Editing a Minibinder Against a Bacterial Cohesin Domain Protein

The target is a bacterial cohesin domain-containing protein, and the binder is an 81-residue minibinder. All structures and effects on binding here are computed, judged from a model's view of the interface rather than measured.

Target sequence: MRHSLFSLLFIALIIGGCTTNDDGNGPVQPVGQLNLSVEAQPPTIRADGISRLVIFVEMRQGEQAVNDSTQIILLNSIGTLQQGIIYTSGGVALDTLKSDTTAGSGWIIAYSQGLRDSVEIMFTALD

Starting binder: SKYRIAPPRDGGGVDQEFKSKKSYERFAKKIQKQNQKASKKFRKLKKKNPKADPDDFEDLFFENIDELAEEAEAEEEEEEQ

The two are predicted to dock like this:
Amino acid sequence: MRHSLFSLLFIALIIGGCTTNDDGNGPVQPVGQLNLSVEAQPPTIRADGISRLVIFVEMRQGEQAVNDSTQIILLNSIGTLQQGIIYTSGGVALDTLKSDTTAGSGWIIAYSQGLRDSVEIMFTALD
Amino acid sequence: SKYRIAPPRDGGGVDQEFKSKKSYERFAKKIQKQNQKASKKFRKLKKKNPKADPDDFEDLFFENIDELAEEAEAEEEEEEQ
């Protein structure tokens, strides 16, 4: 689990590594291209109605954080979301989601400035 | 703007700007309630169709978002009279 969190962050860096200094050049990005990403940490929690996960949203314009107080709208198909509208600071916004007592998978969707990203989460059955 | 909610989706969606904080907060609550309604419908949909995906959930959420925006605008106009 802990290595998975570091791996997710490292994977994001590897994806960004498409900008490596190979002869092929990393991707050429226009100045000011917006990016939006959403992650759940951990993506799987127990279906006990009390376990929580953290929703981590990042927005960048080019390689820089978006302006502070950029609005992000969150939707969730399962669980209980603490806030539905959150705002960035340093290009990052956090929220929490509490599990249901019903096991199953669902989605969190983030929207901002015409961009959309989604992440799957799961509530595991209690034994 | 300070009193703006822009729940966009690709190719459209509702971009609402309000004259007051009260009207903004009222619409934010409508968005939350719509999310809850869509979540319940999606849970039922997924029981019958386990292949339901985030696009299906999104469709349920946006099904009547324009109507909610129109209600919010009308409510704000009544308060100004």

The binder lays a strand and two helices against a surface made largely of target strands. Its own strand forms backbone hydrogen bonds to target Q71. Its first helix runs past target L75, N76 and S77 toward D100 and S105, while its second covers target L75, W107, I109, Y111 and R116. Each trial edits the parent, meaning the best design so far, and is compared with it.

Trial 1 makes D53Y in a binder loop, where the aspartate grazes target W107. Would you keep this variant or drop it?

Prediction: Drop it; modelled binding suffers badly, and no reliable pose emerges. So slight a contact does not explain this, though an aspartate just before a helix often stabilizes its first turn, a job tyrosine does poorly.

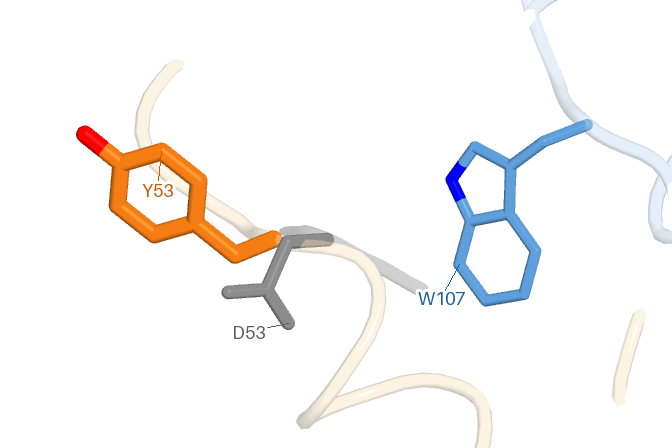
D53Y beside target W107, with the old side chain gray, the new one orange and target residues blue. Dashes in these pictures mark polar contacts in a single prediction; a bond that most other predictions lack is treated as absent in the text.

Trial 2 makes F61M in the second helix, where the phenylalanine rests on target L75. How does predicted affinity change?

Prediction: It falls sharply. Methionine still touches L75, so the contacts alone give no reason. The site may need the particular size and flat shape of the phenyl ring.

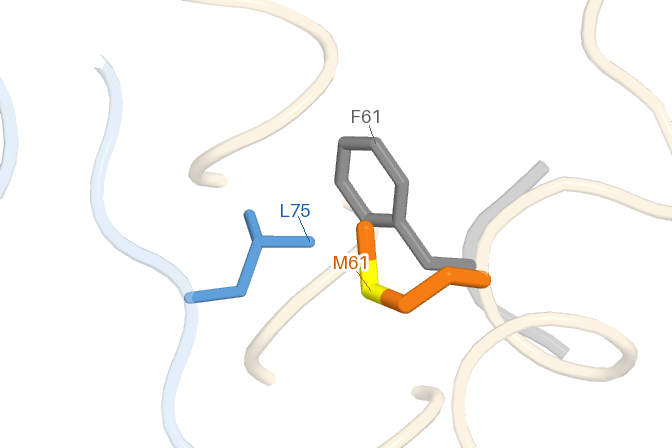
F61M with target L75.

Trial 3 makes I5F/N35D. Binder I5, in the strand, lies against target I85. Binder N35, in the first helix, sits on target L75 and hydrogen bonds with N76, including its backbone. Is binding better or worse than the parent's?

Prediction: Much worse, and the model cannot place the binder with confidence. Aspartate lacks asparagine's hydrogen bond donor, and phenylalanine may crowd the strand, so either edit could be responsible.

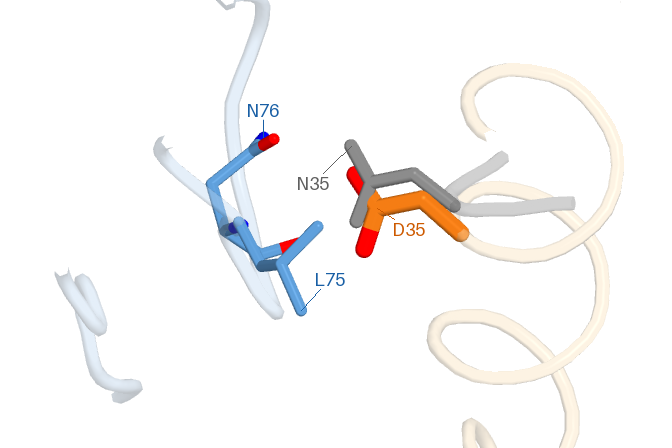
N35D with target L75 and N76.

Trial 4 makes R43I in the first helix, where the arginine forms a salt bridge with target D100. Is this positive, negative or null for affinity?

Prediction: Null, most likely, so the parent stays. Isoleucine gives up the bridge and leans on target I78, and that nonpolar contact may offset the loss.

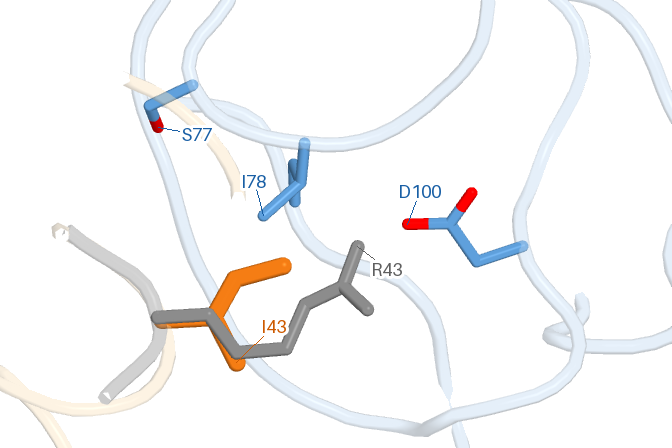
R43I with target S77, I78 and D100.

Trial 5 makes I5N/F57Q. Binder I5 touches target I85, while binder F57, in the second helix, spans target L75, N76, S77 and I109. Would you keep or drop the pair?

Prediction: Drop it; expected binding suffers heavily, with no dependable pose. Both edits swap a hydrophobic side chain for a polar amide, probably a poor match for the target's leucine and isoleucines, but their effects cannot be separated.

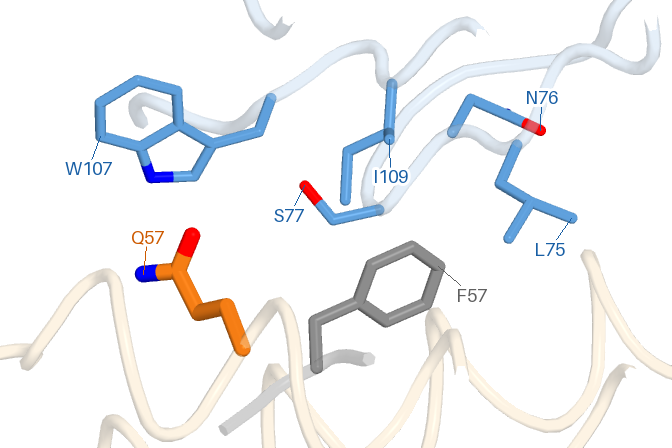
F57Q with target L75, N76, S77, W107 and I109.

Trial 6 makes P54I at the start of the second helix, where the proline sits on target W107 and I109. What happens to predicted affinity?

Prediction: It rises, and this design becomes the parent. Isoleucine meets the same two residues and may fill the surface between them better. Binder Q32 gains a hydrogen bond to the backbone of target Q83. The gain comes even though binder K46 loses its bonds to target S105 and binder D55 loses its salt bridge to target R116.

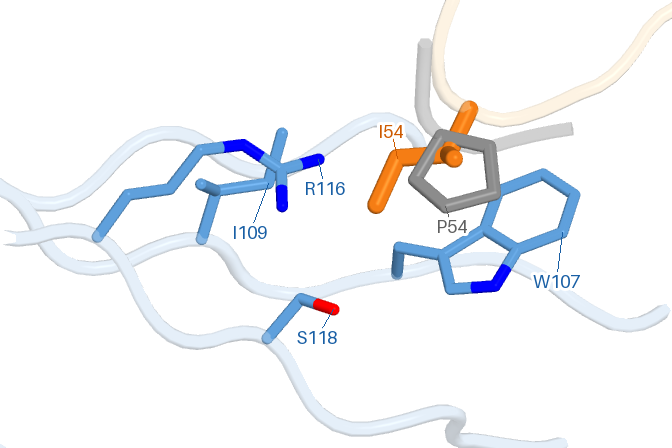
P54I with target W107, I109, R116 and S118.

Trial 7 makes K46A/F61W. Binder K46 now only brushes target W107, and binder F61 rests on target L75. Does the variant bind better or worse than the parent?

Prediction: Far worse. Alanine makes no lasting contact, tryptophan stays on L75, and binder R9 reaches target Y111. A poor fit of the larger ring would agree with trial 2, but the lost lysine may also matter.

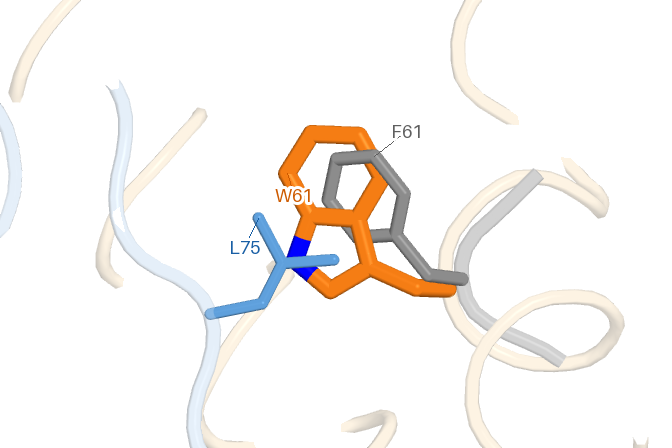
F61W with target L75.

Trial 8 makes N35I/R43N. Binder N35 hydrogen bonds to target N76 while touching L75, and binder R43 pairs with target D100. How would you rate the pair: positive, negative or null?

Prediction: Strongly negative, most likely. Isoleucine keeps the L75 contact but cannot bond to N76, and the new asparagine only skims target S77 and I78. Since trial 4 tolerates losing the salt bridge, position 35 is the likelier cause.

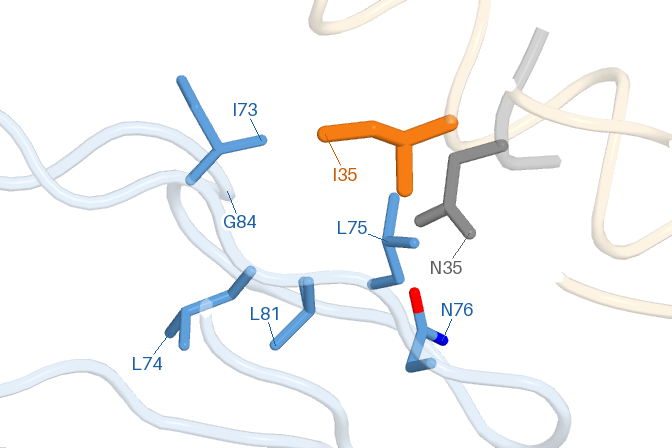
N35I with target residues including L75 and N76.

Trial 9 makes I54E/F57M. Binder I54 covers target W107 and I109, and binder F57 covers target L75, N76, S77 and I109. Keep or drop?

Prediction: Drop it; computed binding is far weaker. Glutamate retains both contacts and adds a hydrogen bond to target S118, while methionine loses L75 and N76. A charge on a nonpolar patch and the missing ring could each outweigh the new bond.

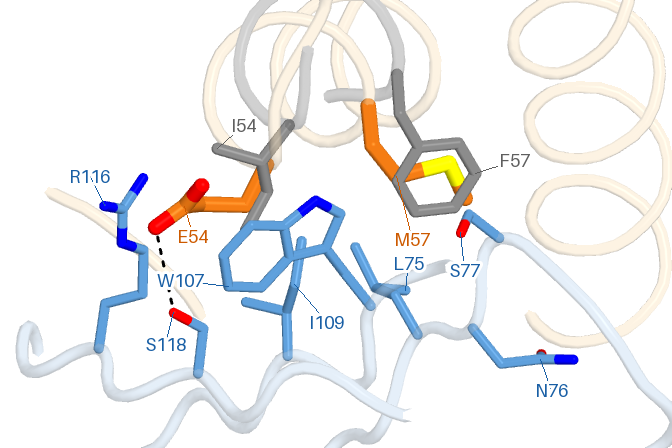
I54E/F57M with target residues including L75, W107, I109 and S118.

Trial 10 makes K46N/I54V. Binder K46 lightly touches target W107, and binder I54 lies on target W107 and I109. Which way does predicted affinity move?

Prediction: It falls. Asparagine just grazes target S105, and valine keeps both partners, but the pose shifts and binder F42 leaves W107. Valine, one carbon smaller, may fill the site less well, although the edit at 46 clouds that reading.

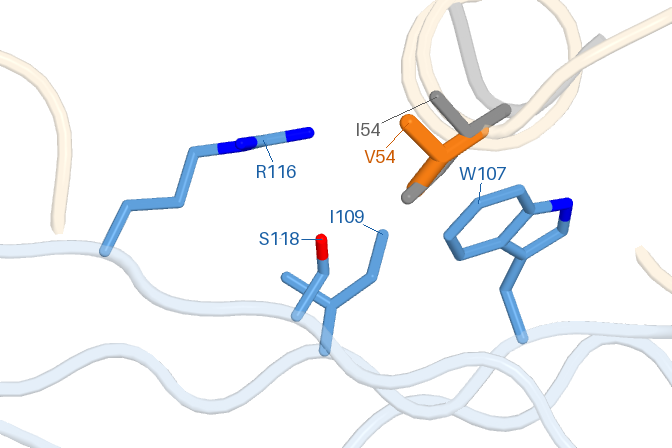
I54V with target W107, I109, R116 and S118.

Trial 11 makes E58M in the second helix. The glutamate lies against target I109 and R116, hydrogen bonds to Y111 and forms a salt bridge with R116. Is binding better or worse than the parent's?

Prediction: Worse. Methionine nestles against target L75, I109 and Y111 but can make neither polar link. The added packing apparently does not repay their loss.

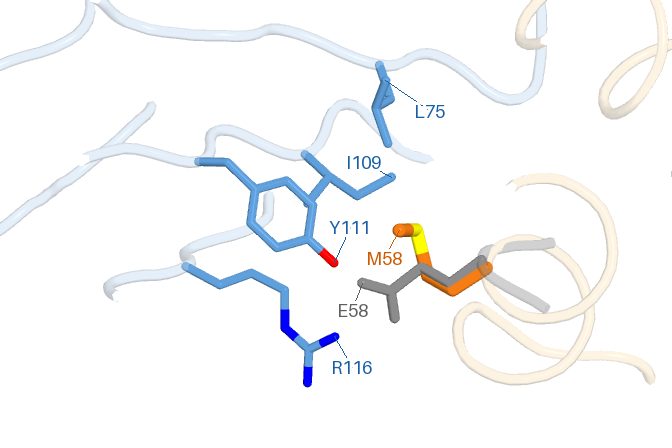
E58M with target L75, I109, Y111 and R116.

Trial 12 makes A6V/I54P. Binder A6 has faint contact with target Q71 and I73, and binder I54 sits on target W107 and I109. Positive, negative or null for affinity?

Prediction: Negative, most likely. Valine makes a backbone hydrogen bond to Q71, while proline touches W107 but not I109. Undoing the edit from trial 6 plausibly accounts for the decline.

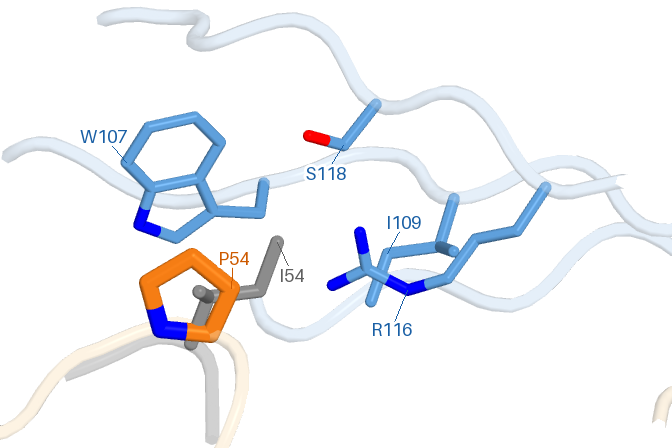
I54P with target W107, I109, R116 and S118.

Trial 13 makes P7I/P8L in the strand. Binder P7 grazes target I73 and G114, and binder P8 has no persistent contact in this parent. Would you keep or drop the pair?

Prediction: Keep it; modelled binding improves, and both edits pass into the new parent. Isoleucine settles against target I73 and Y111, while leucine brushes Y111 and G114. The added hydrophobic contact may help, as may freeing the strand from two rigid prolines.

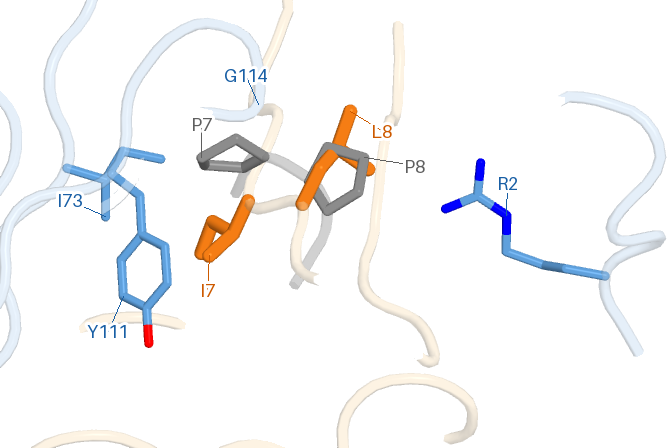
P7I/P8L, with the old binder laid onto the new pose, near target I73, Y111 and G114.

Trial 14 makes R9N/N35F. Binder R9, in a loop, has no regular target partner, and binder N35 touches target L75 and bonds to N76. How does predicted affinity respond?

Prediction: It falls steeply. Position 9 stays unengaged, and phenylalanine keeps only L75. Three different replacements of N35 have now fared badly, suggesting that its amide matters, though each came with a second edit.

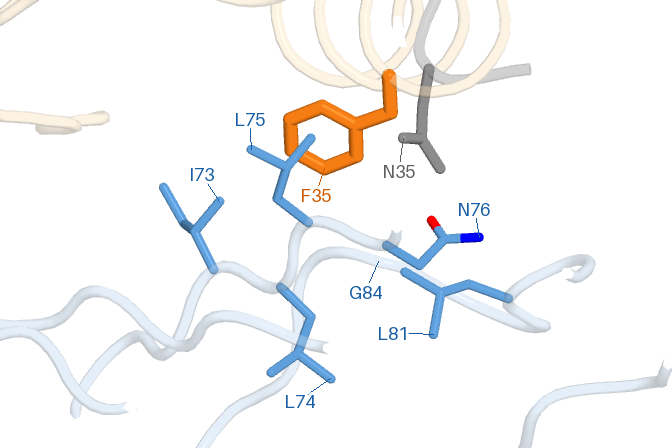
N35F with target residues including L75 and N76.

Trial 15 makes Q32N in the first helix, where the glutamine hydrogen bonds to the backbone of target Q83. Better or worse than the parent?

Prediction: Neither; computed binding looks about equal, and the parent stays. The shorter amide loses the bond and only grazes target G84, so that bond seems to contribute little.

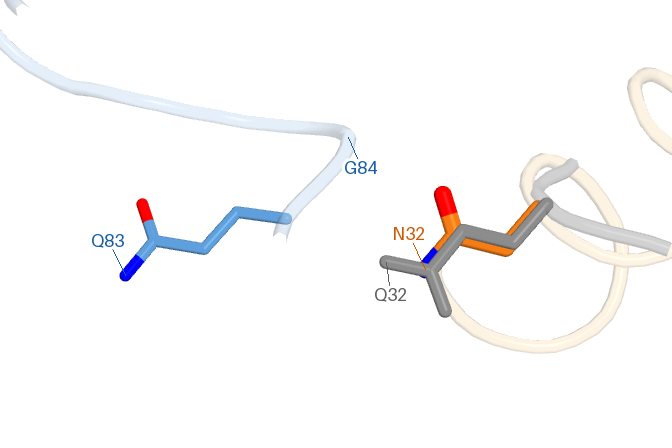
Q32N with target Q83 and G84.

Trial 16 makes A28L/D66Y. Binder A28, in the first helix, scarcely reaches target I85, and binder D66, in the second, has no stable target contact. Is the pair positive, negative or null for affinity?

Prediction: Positive, most likely, and both edits are carried forward. Leucine presses against target I73 and I85, and binder I31 joins it on I73, although binder Y24 loses its hydrogen bond to target Y87. The tyrosine at 66 finds no partner, so a fuller hydrophobic cluster is the likelier explanation, though neither edit is tested alone.

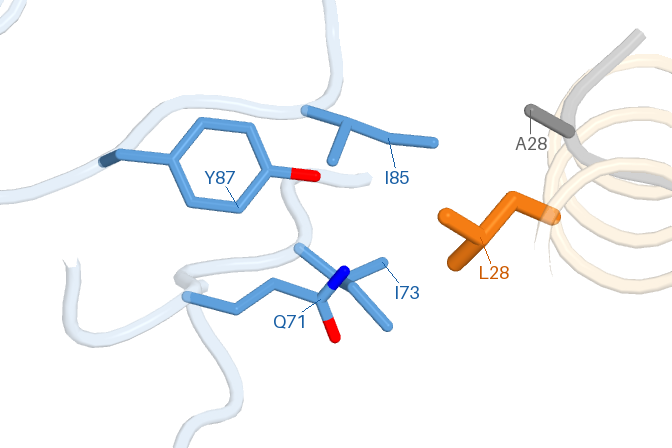
A28L with target Q71, I73, I85 and Y87.

Trial 17 makes R43K. Binder R43 now bonds to the backbone of target G79 as well as pairing with D100. Keep or drop?

Prediction: Either way; expected binding hardly shifts, and the parent keeps its arginine. Lysine preserves the salt bridge and trades the G79 bond for contact with target I78. As in trial 4, this position appears forgiving.

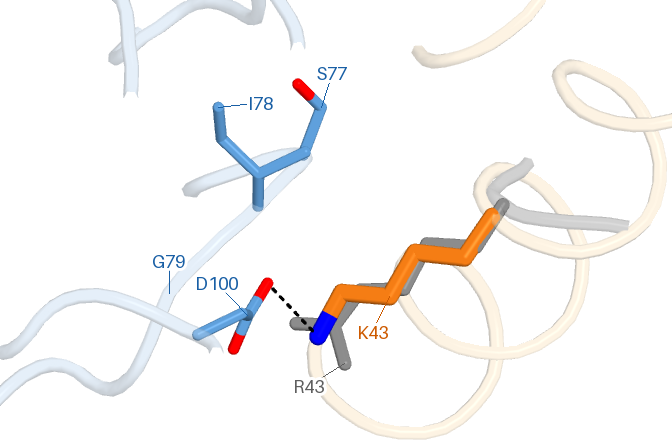
R43K with target S77, I78, G79 and D100.

Trial 18 makes A6E/F42Y. Binder A6 now skims target Y111 and G114, and binder F42, in the first helix, rests on target S77 and W107. What becomes of predicted affinity?

Prediction: It holds about steady, so the parent stands. Glutamate touches target Q113, and tyrosine keeps S77 but loses W107. The two effects may be small or may cancel.

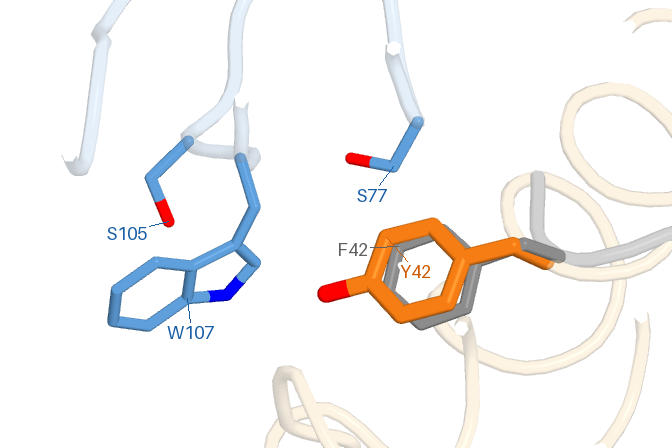
F42Y with target S77, S105 and W107.

The best design overall comes from trial 16 and carries P7I/P8L/A28L/P54I/D66Y. It has a confidently modelled interface and is predicted to bind far better than the starting design.

Final binder: SKYRIAILRDGGGVDQEFKSKKSYERFLKKIQKQNQKASKKFRKLKKKNPKADIDDFEDLFFENIYELAEEAEAEEEEEEQ

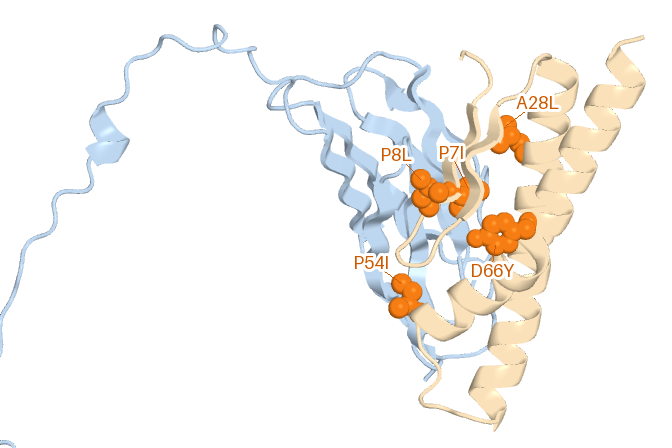
The final complex, with the target pale blue, the binder pale orange and side chains that differ from the start as orange spheres.

For this target, the predictions favor well-fitted hydrophobic side chains on two patches. Binder I7, L28 and I31 cover the one formed by target I73, I85 and Y111. Binder I54, F57 and F61 cover the one running from target W107 across I109 to L75. They also favor polar groups where the target offers partners: an asparagine at binder 35 for target N76, and a glutamate at binder 58 for target Y111 and R116. Binder positions 32 and 43 accept the substitutions tried.

The predictions argue against tyrosine at binder 53, methionine at 58 or 61, and proline at 54. With less certainty, because the edits came in pairs, they also discourage replacing N35 or F57, putting valine or glutamate at 54, and enlarging F61 to tryptophan.